Engineer: The target is a YueH-like protein from Bacillaceae.

Target sequence: MKIRKNFLEGLEQKVYIYENKKEEFFLIAVPAIEWSYSFLYQDEEIQSKLLHSLMERVPLETAETLSSRIVQWTTEM

Starting antibody Fv, numbered sequentially along each chain: VH: EVQLVESGGGLVQPGGSLRLSCAASGFTSSKLNMHWVRQAPGKGLEWVASIFPSINRKSYADSVKGRFTISADTSKNTAYLQMNSLRAEDTAVYYCARVEFGDSENYDDDNSEIYWGQGTLVTVSS VL: DIQMTQSPSSLSASVGDRVTITCRASQSFVYNLAWYQQKPGKAPKLLIYSASNLQSGVPSRFSGSRSGTDFTLTISSLQPEDFATYYCQQDYSMKWTFGQGTKVEIK

The predicted pose of the binder on its target:
């Protein structure tokens, strides 16, 4: 499991990334915004799905940034 | 010193095939996420393909789907672009590029580096 | 698919001029918009990432901004070394898209 940091208006948000390589999936948790999401390595349109889920918790620009960072972090784990 | 070096360009006839290589050296990470970008003479930049080996994902521009295949050999720190059924419009300088991020568990900024090779010329002509 | 419409396609300017280049995304969910500078025979050089963040080693006369789906690169006072072609680029759903480019020429 890896921990990443995201800053929203000067507030640190920890992003917890669990990877299961055998079952080929990720579980993402951001406790500060009470949000979690799981997806498979091969899930299509995952950045859009993350974006729309995050928009229920945070403003659009934050959701855009965080969904992009999650995709980037999970493709480089 | 971090370096990306493309090779394998040359002259090929329409309908032919060519394999490009992108050798990475000097990177602290063994991850081999790689991107191919081409530029036709006097034209703009065009993304071609990307590979993400850790999640076994590849993506392609519509203009090359079905004809080009991106691959990686992490033991050689090298990515490849296999180009089949080449057309005159595939004539371009082909660059490889790599985005690098820290791999610390406490990575806490979005600062990134992007590295480009020198380019390799592919000419598709009768 | 996301399209990036860059304008103008070319411009002529003098040293010291303020130069503005615009890139419009076809969809409202564009991220990781980057600005690149390219000189003839060279690989692209990253100037701006994430719409507004200045890359290390890039002079402060370069800046980027966003309003909705409109992204702007500004050079506050054009220098002789800034005559080049500029591209916007976005990364979304593991695909990259470049704008058509803007050639900045000496007047």
């Amino acid at each position: 499991m890896k921990i990443r940091k995201n800053f929203l208006e000067g507030l640190e948000q920890k992003v917890y990334i669990y990877e299961n390589k055998k079952e080929e999936f990720f579980l993402i948790a951001v406790p500060a915004i009470e949000w979690s999401y799981s997806f498979l390595y091969q899930d299509e349109e995952i950045q859009s799905k993350l974006l729309h889920s995050l928009m229920e918790r945070v403003p659009l620009e934050t959701a855009e940034t965080l969904s992009s960072r999650i995709v980037q972090w999970t493709t480089e784990m | 010193e971090v370096q990306l070096v493309e090779s394998g360009g040359g002259l090929v006839q329409p309908g032919g095939s060519l394999r490009l290589s992108c050798a990475a050296s000097g990177f602290t990470s063994s991850k081999l996420n790689m991107h191919w970008v081409r530029q036709a003479p006097g034209k703009g930049l065009e993304w071609v393909a990307s590979i993400f080996p850790s999640i076994n994902r590849k993506s392609y521009a519509d203009s090359v789907k079905g004809r080009f295949t991106i691959s990686a050999d992490t033991s050689k720190n090298t990515a490849y672009l296999q180009m089949n059924s080449l057309r005159a419009e595939d004539t371009a300088v082909y660059y490889c590029a790599r985005v690098e991020f820290g791999d610390s568990e406490n990575y806490d900024d979005d600062n990134s580096e992007i590295y480009w090779g020198q380019g390799t010329l592919v000419t598709v002509s009768s | 698919d996301i399209q990036m419409t860059q304008s103008p396609s070319s411009l002529s300017a003098s040293v010291g001029d303020r130069v503005t280049i615009t890139c419009r995304a076809s969809q409202s969910f564009v991220y990781n918009l980057a600005w690149y500078q390219q000189k003839p025979g060279k690989a692209p050089k990253l100037l701006i990432y994430s719409a507004s963040n200045l890359q290390s080693g890039v002079p402060s006369r370069f800046s980027g901004s966003r309003s909705g789906t409109d992204f702007t690169l500004t050079i506050s006072s054009l220098q002789p070394e800034d005559f080049a072609t500029y591209y916007c680029q976005q990364d979304y759903s593991m695909k990259w898209t470049f704008g058509q480019g803007t050639k900045v020429e000496i007047k």

Analyst: Every structure and every change in binding discussed here is a computed prediction, not a measurement.

Engineer: What does VL V30T do?

Analyst: Computed binding stays about level, so the starting design remains the incumbent. The valine in CDR-L1 has no lasting contact with the target, and threonine only grazes target E64, although the pose shifts.

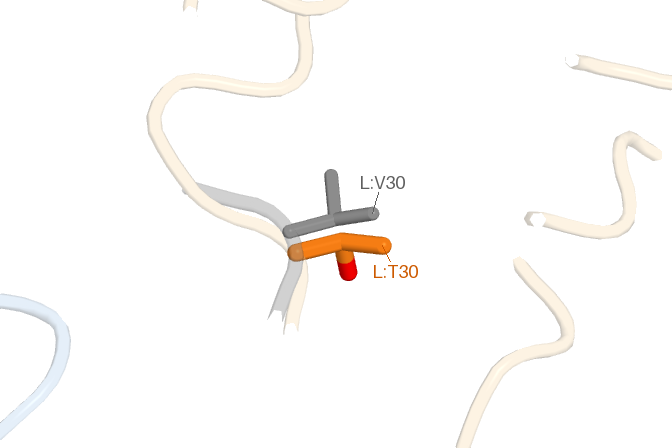
VL V30T, with no target residue near enough to draw; close-ups show the old side chain in gray, the new one in orange and target residues in blue. Throughout, dashed lines are the polar contacts of just the one model drawn; a bond that most other predictions lack is treated as absent in the text.

Engineer: And VL S93N, in CDR-L3?

Analyst: Predicted affinity increases, and this mutant becomes the incumbent. Serine makes no consistent contact. Asparagine rests against target E45 and Q47, hydrogen-bonds to the backbone of Q47 and S48 and to the S48 side chain, and bonds to Q47 through its own backbone. Its longer reach and its amide, both donor and acceptor, probably suit the exposed polar groups where this helix begins.

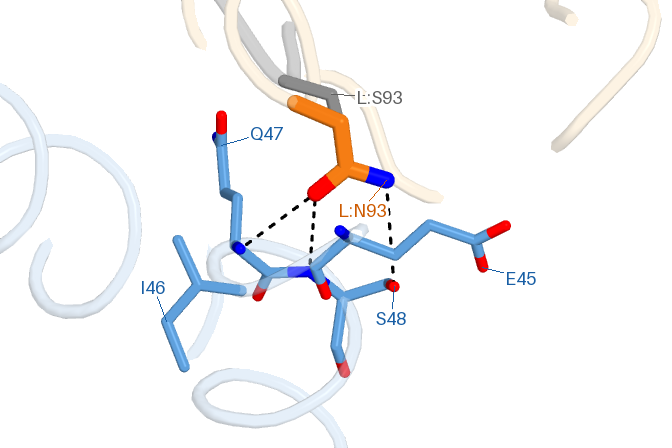
VL S93N with target E45, I46, Q47 and S48.

Engineer: What about VH D108P, in CDR-H3?

Analyst: Computed binding goes up, so the swap is kept. Both residues lie against target F7, and that contact alone does not explain the gain. The pose moves, and VL N93 adds a hydrogen bond to the backbone of target I46. Proline may steady the loop in a useful shape, or suit an aromatic neighbor better than a charge does.

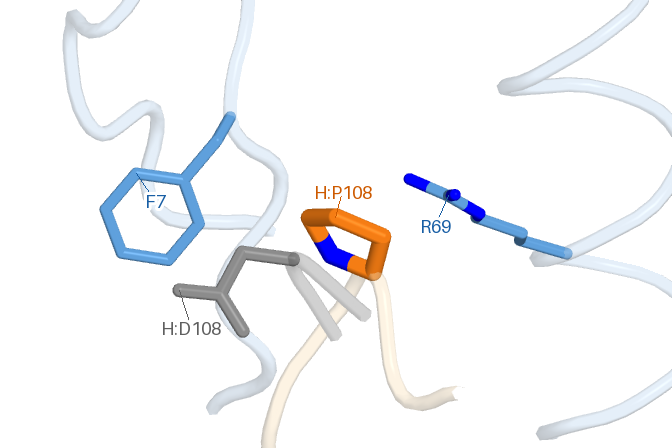
VH D108P with target F7 and R69.

Engineer: How does VH D103Y+Y107L+D109Y fare?

Analyst: It is predicted to strengthen binding and becomes the incumbent. In CDR-H3, D103 has no stable contact, whereas Y103 lies against target R4 and W73 and hydrogen-bonds to the K5 backbone. VH Y107 leans on target R69, while L107 bonds to it through the loop's backbone. VH 109 goes from no lasting contact to brushing R69.

Nearby, the VH S104 backbone gains a bond to target R69, and VH E105 settles against target K5 in a salt bridge. The broad ring of VH Y103 is a plausible contributor, but the swaps arrive together and none can take the credit alone.

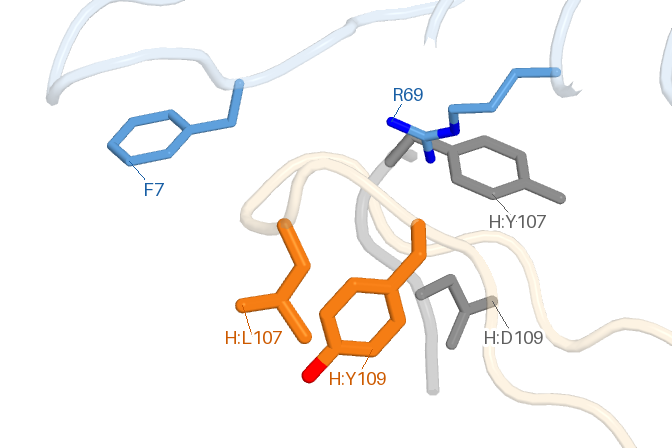
VH Y107L+D109Y with target F7 and R69, the old binder laid onto the new pose.

Engineer: What happens with VH F52G, in CDR-H2?

Analyst: Predicted affinity decreases sharply, and the incumbent stays. Phenylalanine covers target T75, which glycine hardly reaches. VH K31 loses its contact with target E76, VH N33 its bond to the T75 backbone, and VH I55 its backbone bond to Q42. New contacts do not compensate: VH P53 meets target T75, and VH S54 reaches target M77 and the E76 backbone. The ring probably both fills space and holds its neighbors in place, which flexible glycine cannot do.

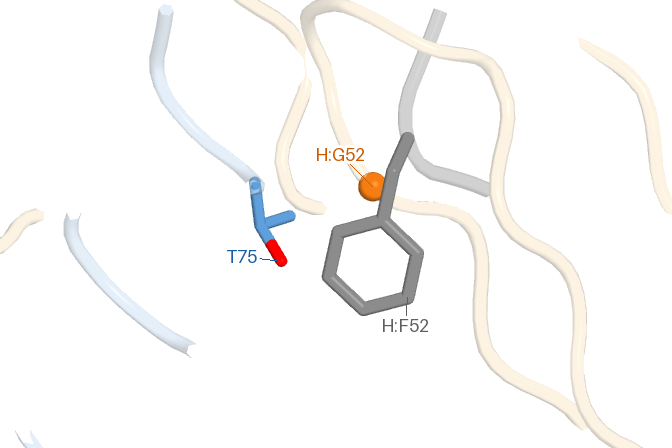
VH F52G with target T75.

Engineer: And VL V30S?

Analyst: Computed binding is essentially unchanged, so valine stays. In the incumbent it just skims target E64, and serine does likewise. With threonine also making little difference, this position looks peripheral.

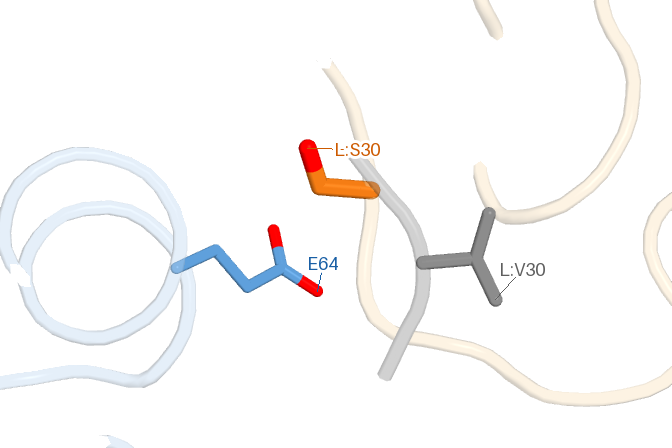
VL V30S with target E64.

Engineer: What does VH F101Y do in CDR-H3?

Analyst: Predicted affinity holds steady, and the swap is not kept. Either ring rests on target Q72, and tyrosine also reaches E76. An added contact need not bring a gain, perhaps because the hydroxyl is about as comfortable in water.

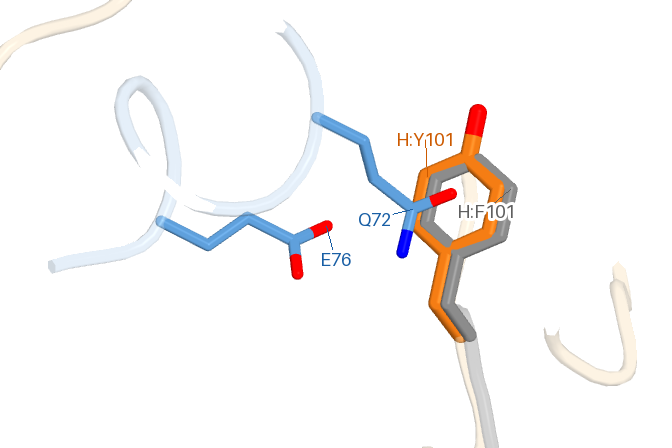
VH F101Y with target Q72 and E76.

Engineer: How about VH N33T + VL Y92N+N93H?

Analyst: Computed binding goes down steeply, so the incumbent stands. In CDR-H1, N33 hydrogen-bonds to the backbone of target T75, while threonine merely brushes that residue. VL Y92 lies across target Q47 and S48, but asparagine only grazes Q47. VL H93 sits against target Q47 and V71 without any of the hydrogen bonds of N93. VH K31 also leaves target E76 and ends up near the like charge of target K21. Lost polar bonds and lost surface are likely causes, though their shares cannot be separated.

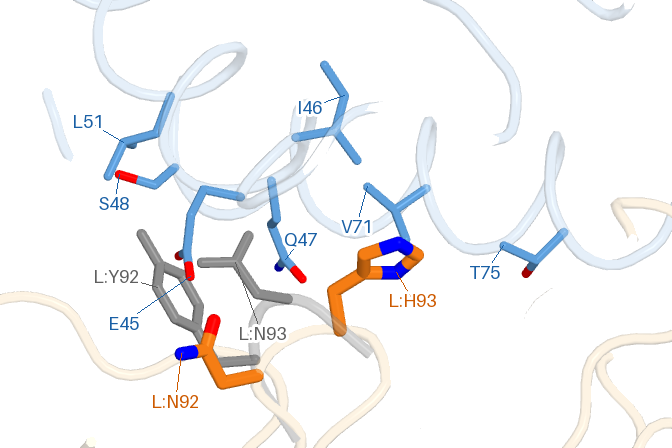
VL Y92N+N93H with target residues including E45, Q47, S48 and V71.

Engineer: And VH R57Q + VL N32Y+N93Y?

Analyst: This mutant is predicted to weaken binding greatly and is set aside. In CDR-H2, R57 forms a salt bridge with target E44 and bonds to the backbone of Y41 and D43; neutral glutamine just rests on Y41 and Q42. In CDR-L1, N32 hydrogen-bonds to target S68, whereas tyrosine only skims S68 and Q72. VL Y93 keeps the bond from its own backbone to target Q47, lies along E44, E45 and I46, and bonds to the D43 backbone, but loses the other hydrogen bonds of asparagine.

The pose shifts too. VL V30 gains a backbone bond to target E64, and VL Y31 meets target Q47 and L51. Meanwhile, VH I55 and N56 lose their bonds to target Q42, and VH Y103 its bond to target K5. The new contacts seem a poor trade for well-aligned polar ones, but no single swap can be blamed.

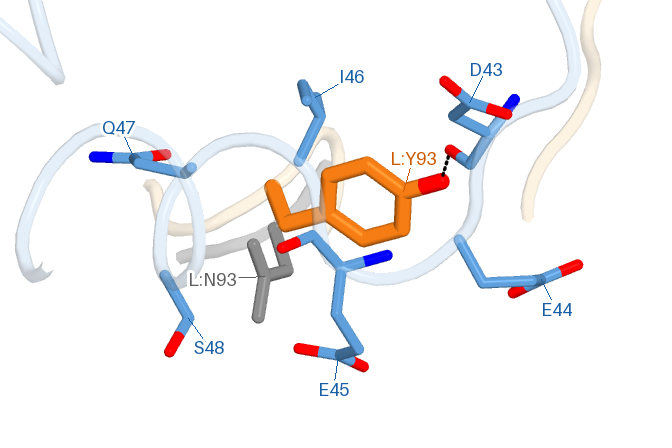
VL N93Y with target D43 through S48.

Engineer: What about VL Y31L, in CDR-L1?

Analyst: Computed binding barely moves, and tyrosine stays. Both side chains sit against target E64 and T65, and VL M94 picks up a contact with target T75. Leucine apparently supplies enough surface here without a ring or hydroxyl.

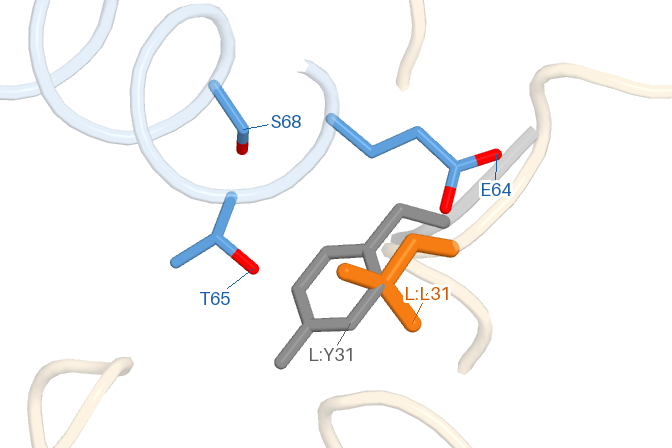
VL Y31L with target E64, T65 and S68.

Engineer: How does VH Y109F compare?

Analyst: Predicted affinity is about the same, leaving the incumbent in place. Both rings make only glancing contact with target R69, so the hydroxyl appears dispensable.

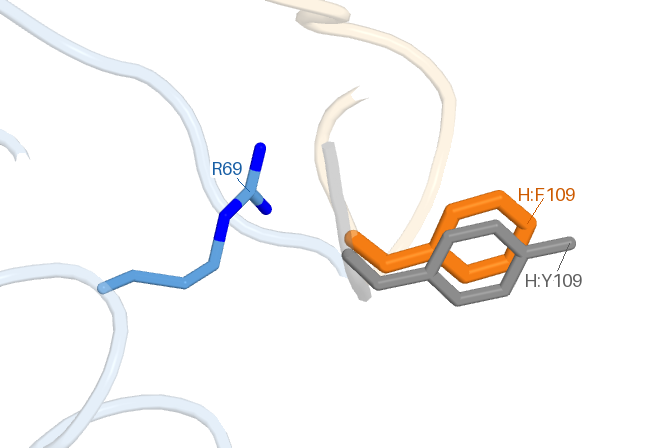
VH Y109F with target R69.

Engineer: And VH Y109H?

Analyst: It leaves computed binding level and is not adopted. Histidine brushes target R69 as tyrosine does, while VL M94 gains contact with target T75. These rings seem interchangeable, though that does not show whether removing the original aspartate matters.

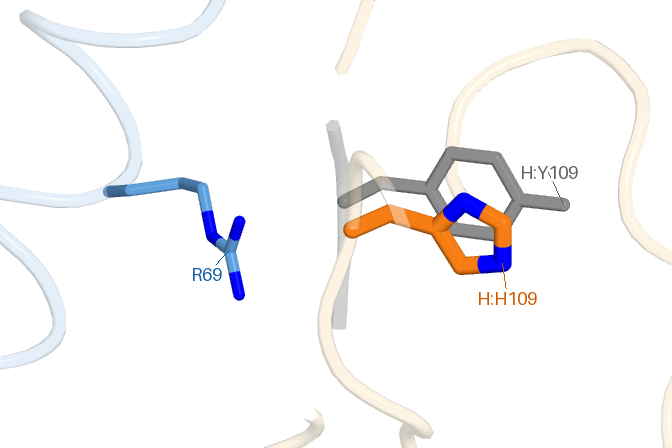
VH Y109H with target R69.

Engineer: What does VL F29S do?

Analyst: Predicted affinity shows no real change, so the incumbent holds. This CDR-L1 phenylalanine rests on target L51, while serine scarcely reaches L51 and E64, and VL N32 loses its bond to target S68. The contacts do not explain why these losses cost so little.

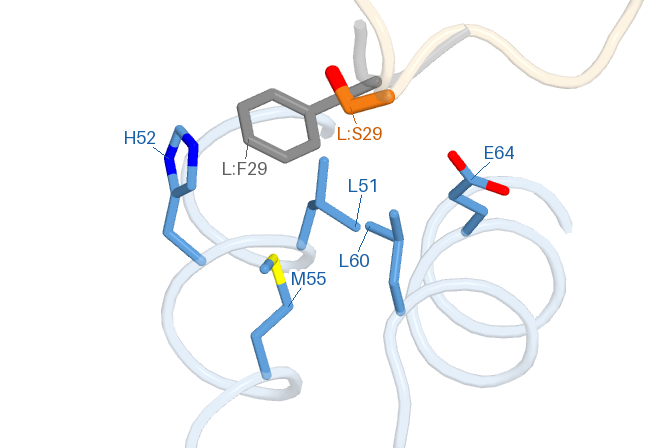
VL F29S with target residues including L51, H52, L60 and E64.

Engineer: What about VH N56R, in CDR-H2?

Analyst: Computed binding is much as before, and asparagine is retained. The backbone bond to target Q42 survives, and arginine adds a salt bridge with target E24. The cost of shedding water and restraining a long side chain may cancel that attraction.

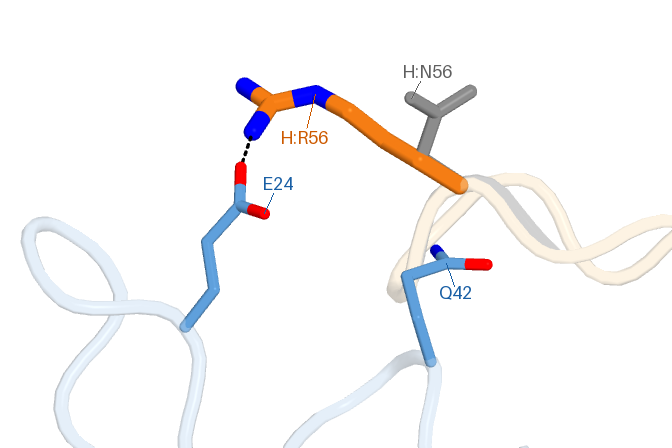
VH N56R with target E24 and Q42.

Engineer: And VH K31S+F101Y+S104N?

Analyst: Predicted affinity stays roughly where it is, and none of these swaps is carried forward. In CDR-H1, serine gives up the lysine's contact with target E76. VH Y101 again keeps target Q72 and adds E76. VH N104 bonds to target R69 through its backbone just as serine does, which may explain the tolerance there.

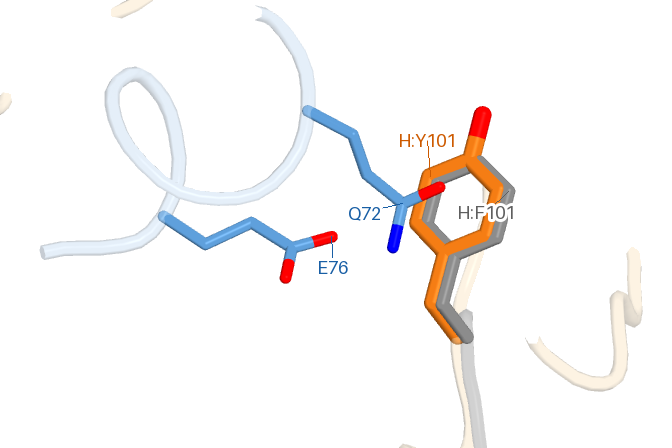
VH F101Y with target Q72 and E76.

Engineer: Which design comes out best overall?

Analyst: The incumbent carrying VL S93N + VH D103Y+Y107L+D108P+D109Y. Its computed binding is far above that of the start, and its interface is predicted with confidence.

Final sequence: VH: EVQLVESGGGLVQPGGSLRLSCAASGFTSSKLNMHWVRQAPGKGLEWVASIFPSINRKSYADSVKGRFTISADTSKNTAYLQMNSLRAEDTAVYYCARVEFGYSENLPYDNSEIYWGQGTLVTVSS VL: DIQMTQSPSSLSASVGDRVTITCRASQSFVYNLAWYQQKPGKAPKLLIYSASNLQSGVPSRFSGSRSGTDFTLTISSLQPEDFATYYCQQDYNMKWTFGQGTKVEIK

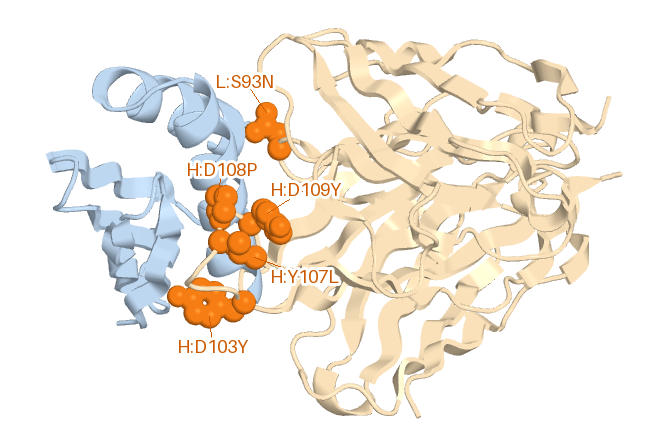
The whole final complex, with the target pale blue, the binder pale orange and side chains that differ from the start as orange spheres.

Engineer: So what does this target want from a binder?

Analyst: The predictions favor compact polar groups that meet its exposed backbone, supported by well-placed rings. The clearest cases come from single swaps: asparagine at VL 93 for target I46 through S48, phenylalanine at VH 52 against target T75, and proline at VH 108, possibly for loop shape.

With less certainty, since the swaps come in groups, they favor tyrosine at VH 103 against target R4 and W73, asparagine at VH 33 for the T75 backbone, arginine at VH 57 for target E44, and tyrosine at VL 92 over target Q47 and S48. In the modelled complex, target R69 is held by the backbone of VH 104 and 107 and a salt bridge from VH D110.

The predictions argue against glycine at VH 52, and against combinations that replace VL N93 with a bulky ring while removing other hydrogen bonds. VL 29, 30 and 31 and VH 56, 101 and 109 tolerate the swaps tried, but an extra contact or salt bridge there brings no clear predicted gain.